Student: What surface does this minibinder cover on its target, bacterial peptide deformylase?

The target is: MKLLELDIPVEYRWLYERTDDGIVKYPDPVLRKRARPVSRMTPDLHALIEHMLTTMRRAQGIGLAAPQVGVLLRVIIIEAPEQPVRVVINPQILERSSEQVIGMEGCLSLPGLYGDVKRPEAILLRGLNKHGKPIQLQLKGIEARIAQHEIDHLDGILFTDRVIPETLHWDVPDEGEQDEL

The starting design is: SEEEERRREVRREIERYIERIETHLENIEANFNDLSKMQEELSEAIRLFNRLRRRLREYLRRGEISLEEARRYLRKARRLLREAFRVVGPYMRI

Modelled complex:
Amino acid sequence: MKLLELDIPVEYRWLYERTDDGIVKYPDPVLRKRARPVSRMTPDLHALIEHMLTTMRRAQGIGLAAPQVGVLLRVIIIEAPEQPVRVVINPQILERSSEQVIGMEGCLSLPGLYGDVKRPEAILLRGLNKHGKPIQLQLKGIEARIAQHEIDHLDGILFTDRVIPETLHWDVPDEGEQDEL
Amino acid sequence: SEEEERRREVRREIERYIERIETHLENIEANFNDLSKMQEELSEAIRLFNRLRRRLREYLRRGEISLEEARRYLRKARRLLREAFRVVGPYMRI
């Protein structure tokens, strides 16, 4: 697997060095590994899901994959604004729309970095819910985008691997007086 | 003087950048129900901010603006962009 190298500006380095938010940061190798399927519903799996939910919400995220908390299991969370939370275990995309849309993405494991990614507008997703029961979800728009982004994490793929290169940019930090002039 | 006129011209150009960034923020707020439009406007504002930063560096090197003035303008533009990110950001933190 090819590792993408980023030159992290000095004003953003602290976000990549912090560990108090519980989120694995680029360039940690775990983000590039393939996660394995969940084979059993266990108390440890339930604890992982609860930890992921808490971690994501504290970081004000709208999606998370288990590798982002250091666990190589195929578990994702989708919590788009104004939508119910969805926990999907062993997610599999069964169908992708031919229609594709460009949308801006960021990632909790790449704080401060954003860029435009072209993805199918809609997907048919299957997996297990948090209780281990089979589910199928017809996802569109932002929920489809989140799901595809999080499933990529399970395959060691970062949004920067798919980004339209000229659109990749850093956000503006709150304390920008130290900006290079 | 020629120097004073050049400095006023530089300030006018800087203010045009800031006004354009502010217009993008206004468009974000006016299109709150259209994520695609909000993201497009944010992308343009970011490009303008980065271009403004490059122009400020250039003017500073040529002595056409003071460091204090350049920082003040950059801070003003940054506040506008920060507000734009505050509005759109919840839809992008995947």

Tutor: The binder's tail lies among target Ile62, Gly106 and His149, while its second and third helices cover target Met104, Tyr114 and the loop from His169 onward. Every structure and outcome here is a computed prediction, not a laboratory measurement.

Student: Explain what Phe49→Tyr, Phe85→Tyr and Ile94→Gly in the binder do to binding.

Tutor: They leave predicted binding about unchanged, so the starting design stays. Binder Tyr49 finds no steady partner, while Tyr85 adds a hydrogen bond to target His169. Gly94 gives up the terminal side chain's contacts, including target Ile62 and Ile146, but adds a backbone hydrogen bond to target Leu108. Gains and losses may cancel.

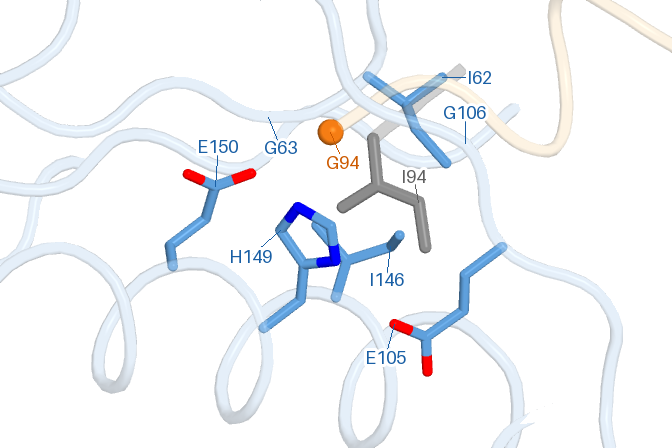
Ile94→Gly near target Ile62, Gly106 and His149, with the old side chain gray, the new residue orange and target residues blue. Dashes in these pictures mark polar contacts in a single prediction; the text follows the consensus of the predictions, so the two can differ.

Student: How's binding affected by Ser43→Phe, Ala70→Trp and Ile94→His?

Tutor: Very negatively, in the prediction. This mutant cannot be placed reliably, so its contacts are unknown. Binder Ser43 and Ala70 only graze the target, and large rings there might crowd it. Histidine might also suit Ile94's partly greasy pocket poorly.

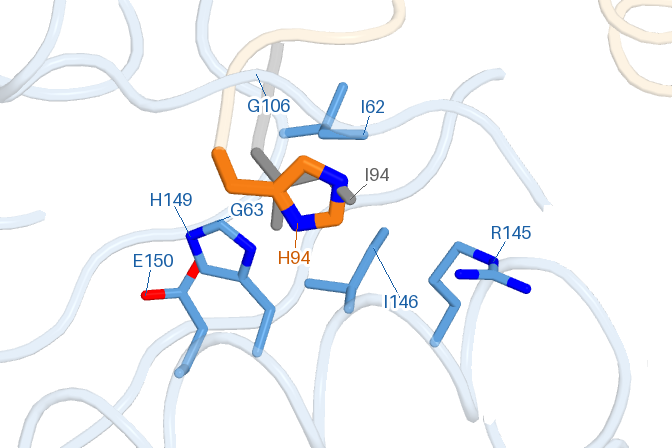
Ile94→His near target Ile62, Arg145 and His149.

Student: Is the mutant with Phe49→Tyr, Arg57→Asn and Leu74→Asn a poorer binder than the best design so far?

Tutor: No, it is predicted to be equivalent, and is not kept. The shorter Asn57 loses a hydrogen bond to the backbone of target Glu180, Asn74 still meets target Leu181, and Tyr49 remains unengaged. Binder Ile94 gains a backbone hydrogen bond to target His149.

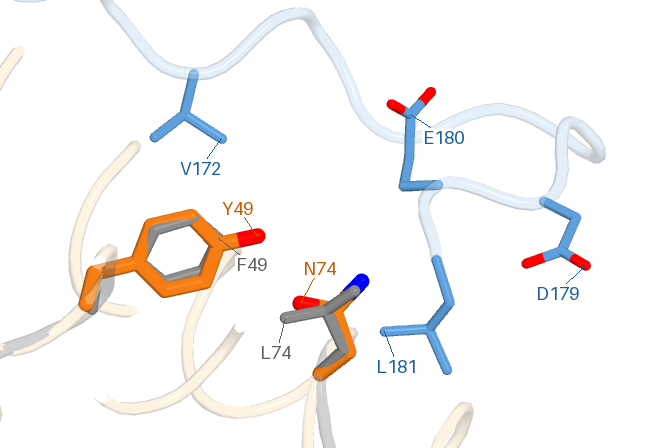
Leu74→Asn and Phe49→Tyr near target Val172, Asp179 and Leu181.

Student: Is Arg53→Ile a gain-of-affinity substitution?

Tutor: No, predicted affinity is about unchanged, and the starting design stays. Arg53, on the binder's second helix, only brushes target Asp179, Glu180 and Leu181. Isoleucine makes no lasting contact, but there seems little to lose.

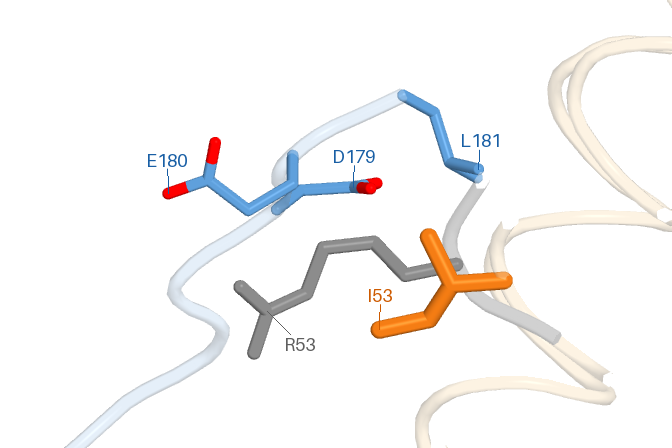
Arg53→Ile near target Asp179, Glu180 and Leu181.

Student: If the binder carried Phe49→Tyr, Phe85→Tyr and Ile94→Met, would binding get stronger?

Tutor: Yes, it is predicted to, and all three carry forward. Tyr49 hydrogen-bonds to target Asp179, and Tyr85 to target His169. Met94 retains isoleucine's contacts and adds the backbone bond to target Leu108. This mutant differs from the glycine one only at position 94, suggesting that filling the pocket while making that bond helps.

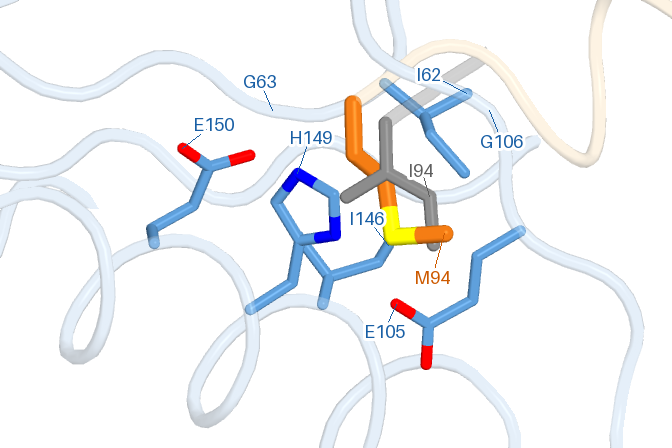
Ile94→Met near target Ile62, Ile146 and His149.

Student: Explain what Tyr59→Phe does to binding.

Tutor: It leaves modelled binding about the same and is not kept. Neither ring at this second-helix position steadily touches the target. Binder Arg78 loses a salt bridge to target Asp179, at no evident cost.

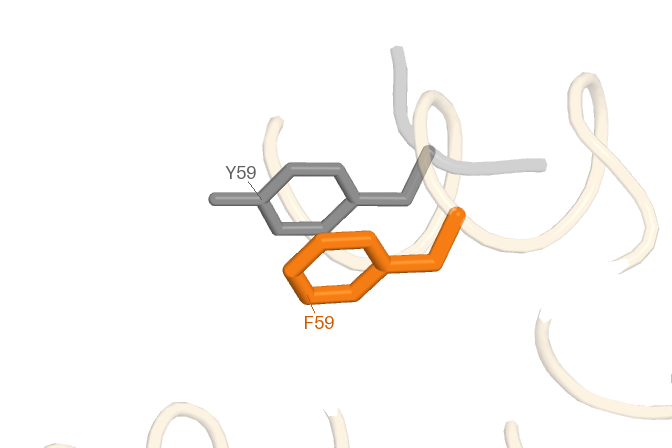
Tyr59→Phe, with no target residue close enough to draw.

Student: How's binding affected by Arg53→Ile with Tyr85→Phe?

Tutor: It isn't, really, by prediction, so neither is adopted. Ile53 trades a salt bridge with target Asp179 for contact with Glu180. Phe85 loses the hydrogen bond but stays against target Tyr114, His169 and Asp171. The hydroxyl looks dispensable, though new hydrogen bonds from binder Tyr49 and Arg78 may compensate.

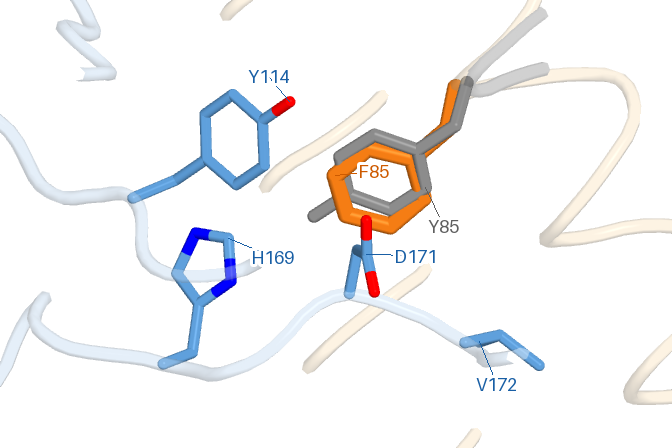
Tyr85→Phe near target Tyr114, His169 and Asp171.

Student: Is the mutant with Gln39→Tyr and Leu81→Ala a poorer binder than the best design so far?

Tutor: Yes, it is predicted to be poorer. Binder Gln39 hydrogen-bonds to the backbone of target Met104, whereas tyrosine only skims that strand. On the third helix, small Ala81 hardly reaches target Val172, which leucine rests against. Either loss could be responsible.

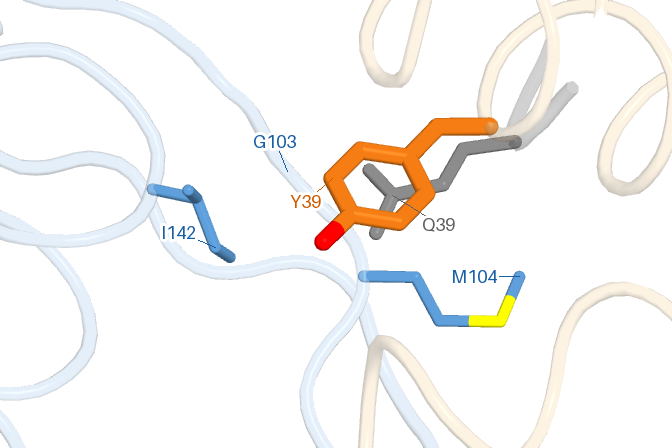
Gln39→Tyr near target Gly103, Met104 and Ile142.

Student: Is Tyr85→Leu a gain-of-affinity substitution?

Tutor: No, it sharply reduces predicted affinity, and no reliable bound arrangement emerges. Since phenylalanine is tolerated, the patch around target Tyr114 and Asp171 probably needs a broad, flat ring, which leucine lacks.

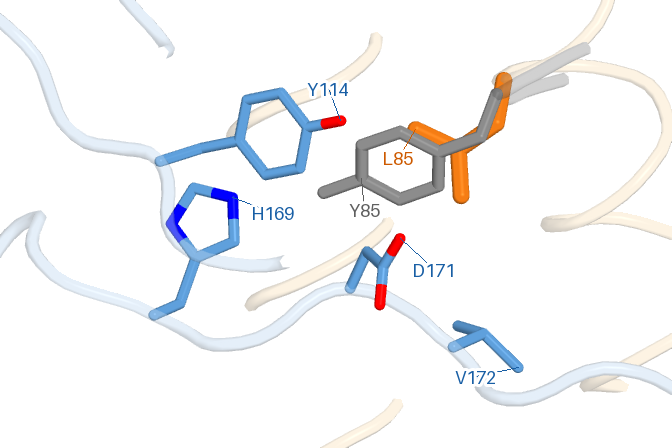
Tyr85→Leu near target Tyr114, His169 and Asp171.

Student: If the binder carried Ser43→Arg, would binding get stronger?

Tutor: Yes, it is expected to, and Arg43 is kept. From the second helix, serine scarcely reaches target Met104 and Asp116. Arginine lays its long chain against Met104 and forms a salt bridge with Asp116, which plausibly explains the gain.

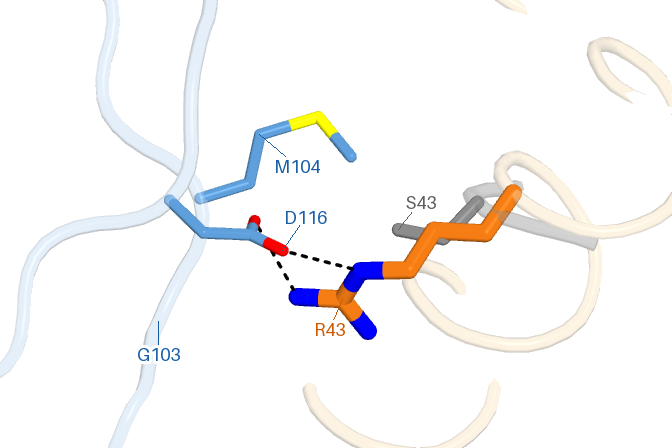
Ser43→Arg near target Met104 and Asp116.

Student: Explain what Tyr17→Leu and Tyr91→Leu do to binding.

Tutor: They enhance predicted binding, and both carry forward. Binder position 17, in the first helix, has no steady target partner either way, and Leu91 touches target Pro81 as tyrosine does. The contacts don't explain the gain, and neither substitution can be credited alone.

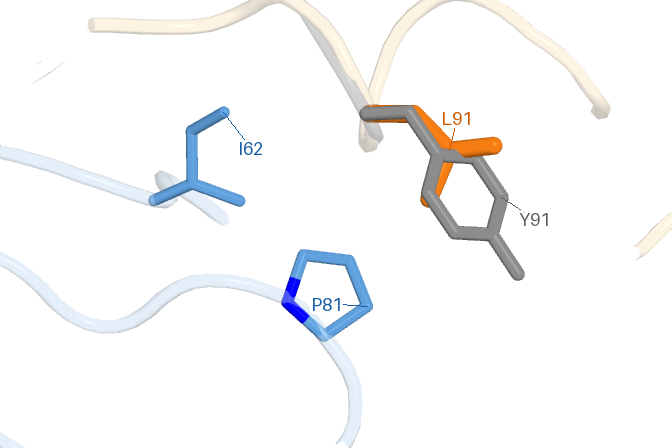
Tyr91→Leu near target Ile62 and Pro81.

Student: How's binding affected by Arg43→Asn and Arg57→His?

Tutor: Negatively, in the prediction. Short, neutral Asn43 loses the salt bridge to target Asp116 and most contact with Met104. His57 still meets target Leu181 but drops the hydrogen bond to Glu180. An earlier mutant tolerates losing that bond, so position 43 is the likelier cause.

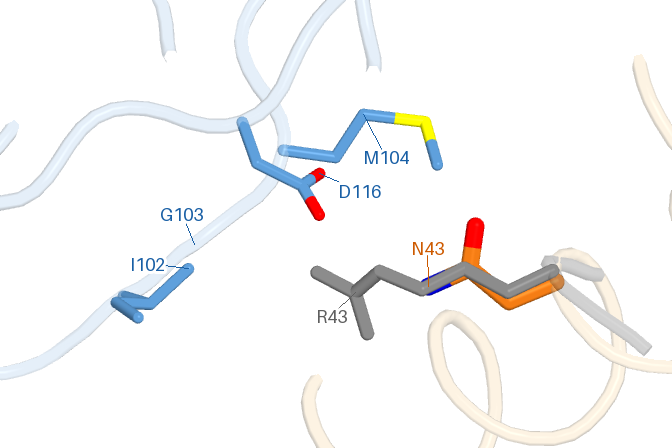
Arg43→Asn near target Met104 and Asp116.

Student: Is the mutant with Ile46→Pro, Leu60→Ser and Pro90→Val a poorer binder than the best design so far?

Tutor: Yes, far poorer, as modelled. Pro46 loses isoleucine's contact with target His169 and, lacking a backbone NH, may distort the second helix. Binder position 60 has no steady target contact either way, though serine could weaken the fold. Val90 sits more firmly against target Gln60. Their separate effects are unknown.

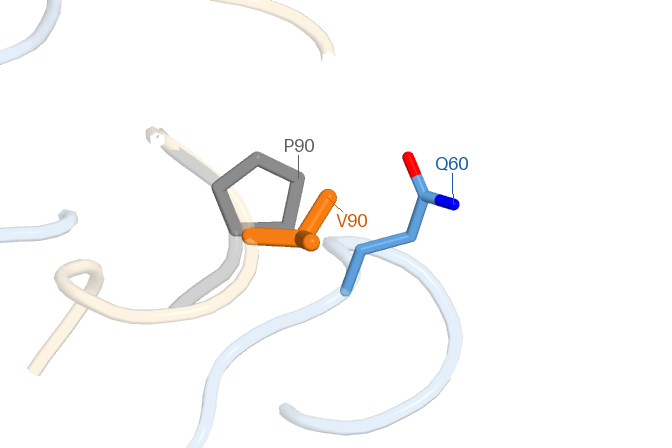
Pro90→Val near target Gln60.

Student: Are Arg78→His and Met92→Ser a gain-of-affinity pair?

Tutor: No, they greatly reduce predicted affinity. His78 keeps target Val172 but no longer reaches Glu177. Ser92 retains methionine's target partners, Met104, Tyr114 and Gly106, though a small polar side chain presumably buries less surface. Binder Arg43 also loses contact with target Met104, and binder Arg82 its hydrogen bond to target Pro173. Either substitution could be at fault.

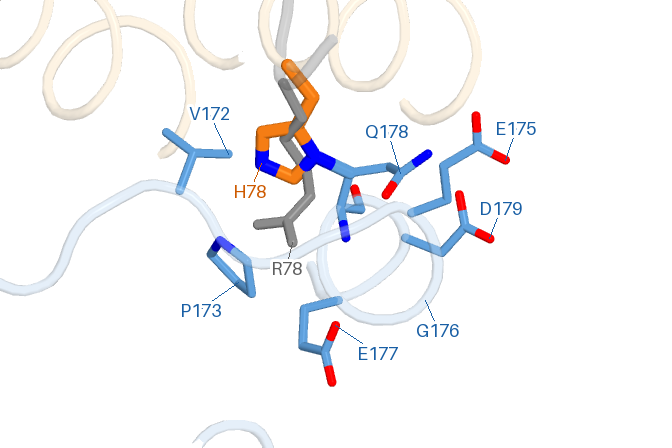
Arg78→His near target Val172 and Glu177.

Student: If the binder carried Arg53→Glu and Leu60→Met, would binding get stronger?

Tutor: No, computed binding stays about the same, and neither is kept. Glu53 loses arginine's hydrogen bond to the backbone of target Glu180, and Met60, like leucine, has no steady partner. Binder Arg82 loses its salt bridge with target Asp174, apparently at little cost.

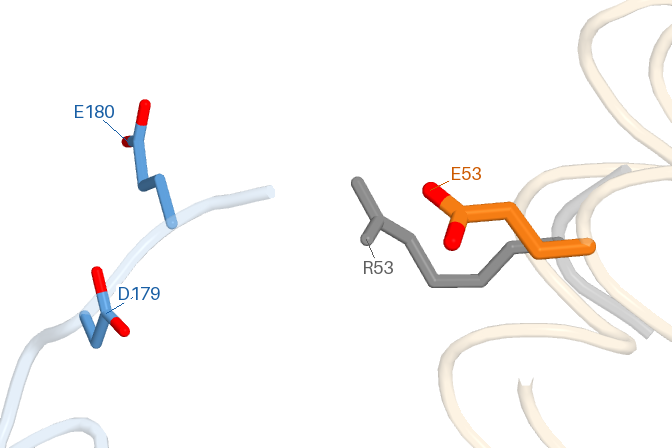
Arg53→Glu near target Asp179 and Glu180.

Student: Which design is best overall?

Tutor: The one carrying Tyr17→Leu, Ser43→Arg, Phe49→Tyr, Phe85→Tyr, Tyr91→Leu and Ile94→Met. It is predicted to bind far better than the start, with a confidently modelled interface.

Its sequence is: SEEEERRREVRREIERLIERIETHLENIEANFNDLSKMQEELREAIRLYNRLRRRLREYLRRGEISLEEARRYLRKARRLLREAYRVVGPLMRM

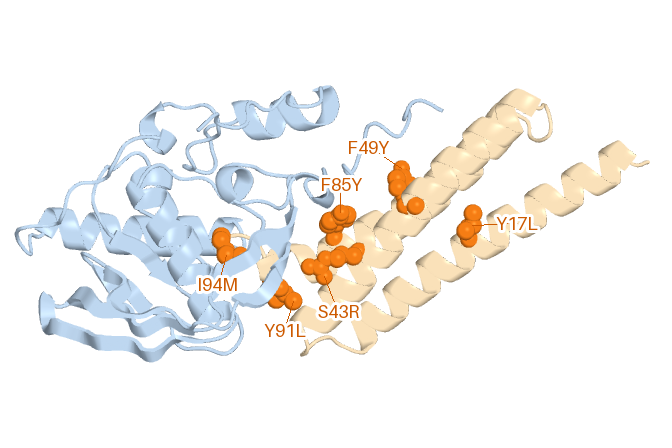
The final complex, with the target pale blue, the binder pale orange and side chains that differ from the start as orange spheres.

Student: What does this target want from a binder?

Tutor: The predictions favor a tail that hydrogen-bonds to the backbone of target Ile62, Gly106 and Leu108, with binder Met94 filling the neighboring pocket. They favor an aromatic ring at binder position 85 against target Tyr114, and arginine at 43 reaching target Asp116. Grouped substitutions give weaker support to binder Gln39 for its hydrogen bond, Arg78 for its reach, and hydrophobic Ile46, Leu81, Leu91 and Met92. Binder position 53, facing the target's acidic end, is forgiving.

They disfavor leucine at binder position 85 and, less certainly, proline within the second helix, small side chains at 81 and 92, and bulky rings placed together at 43, 70 and 94.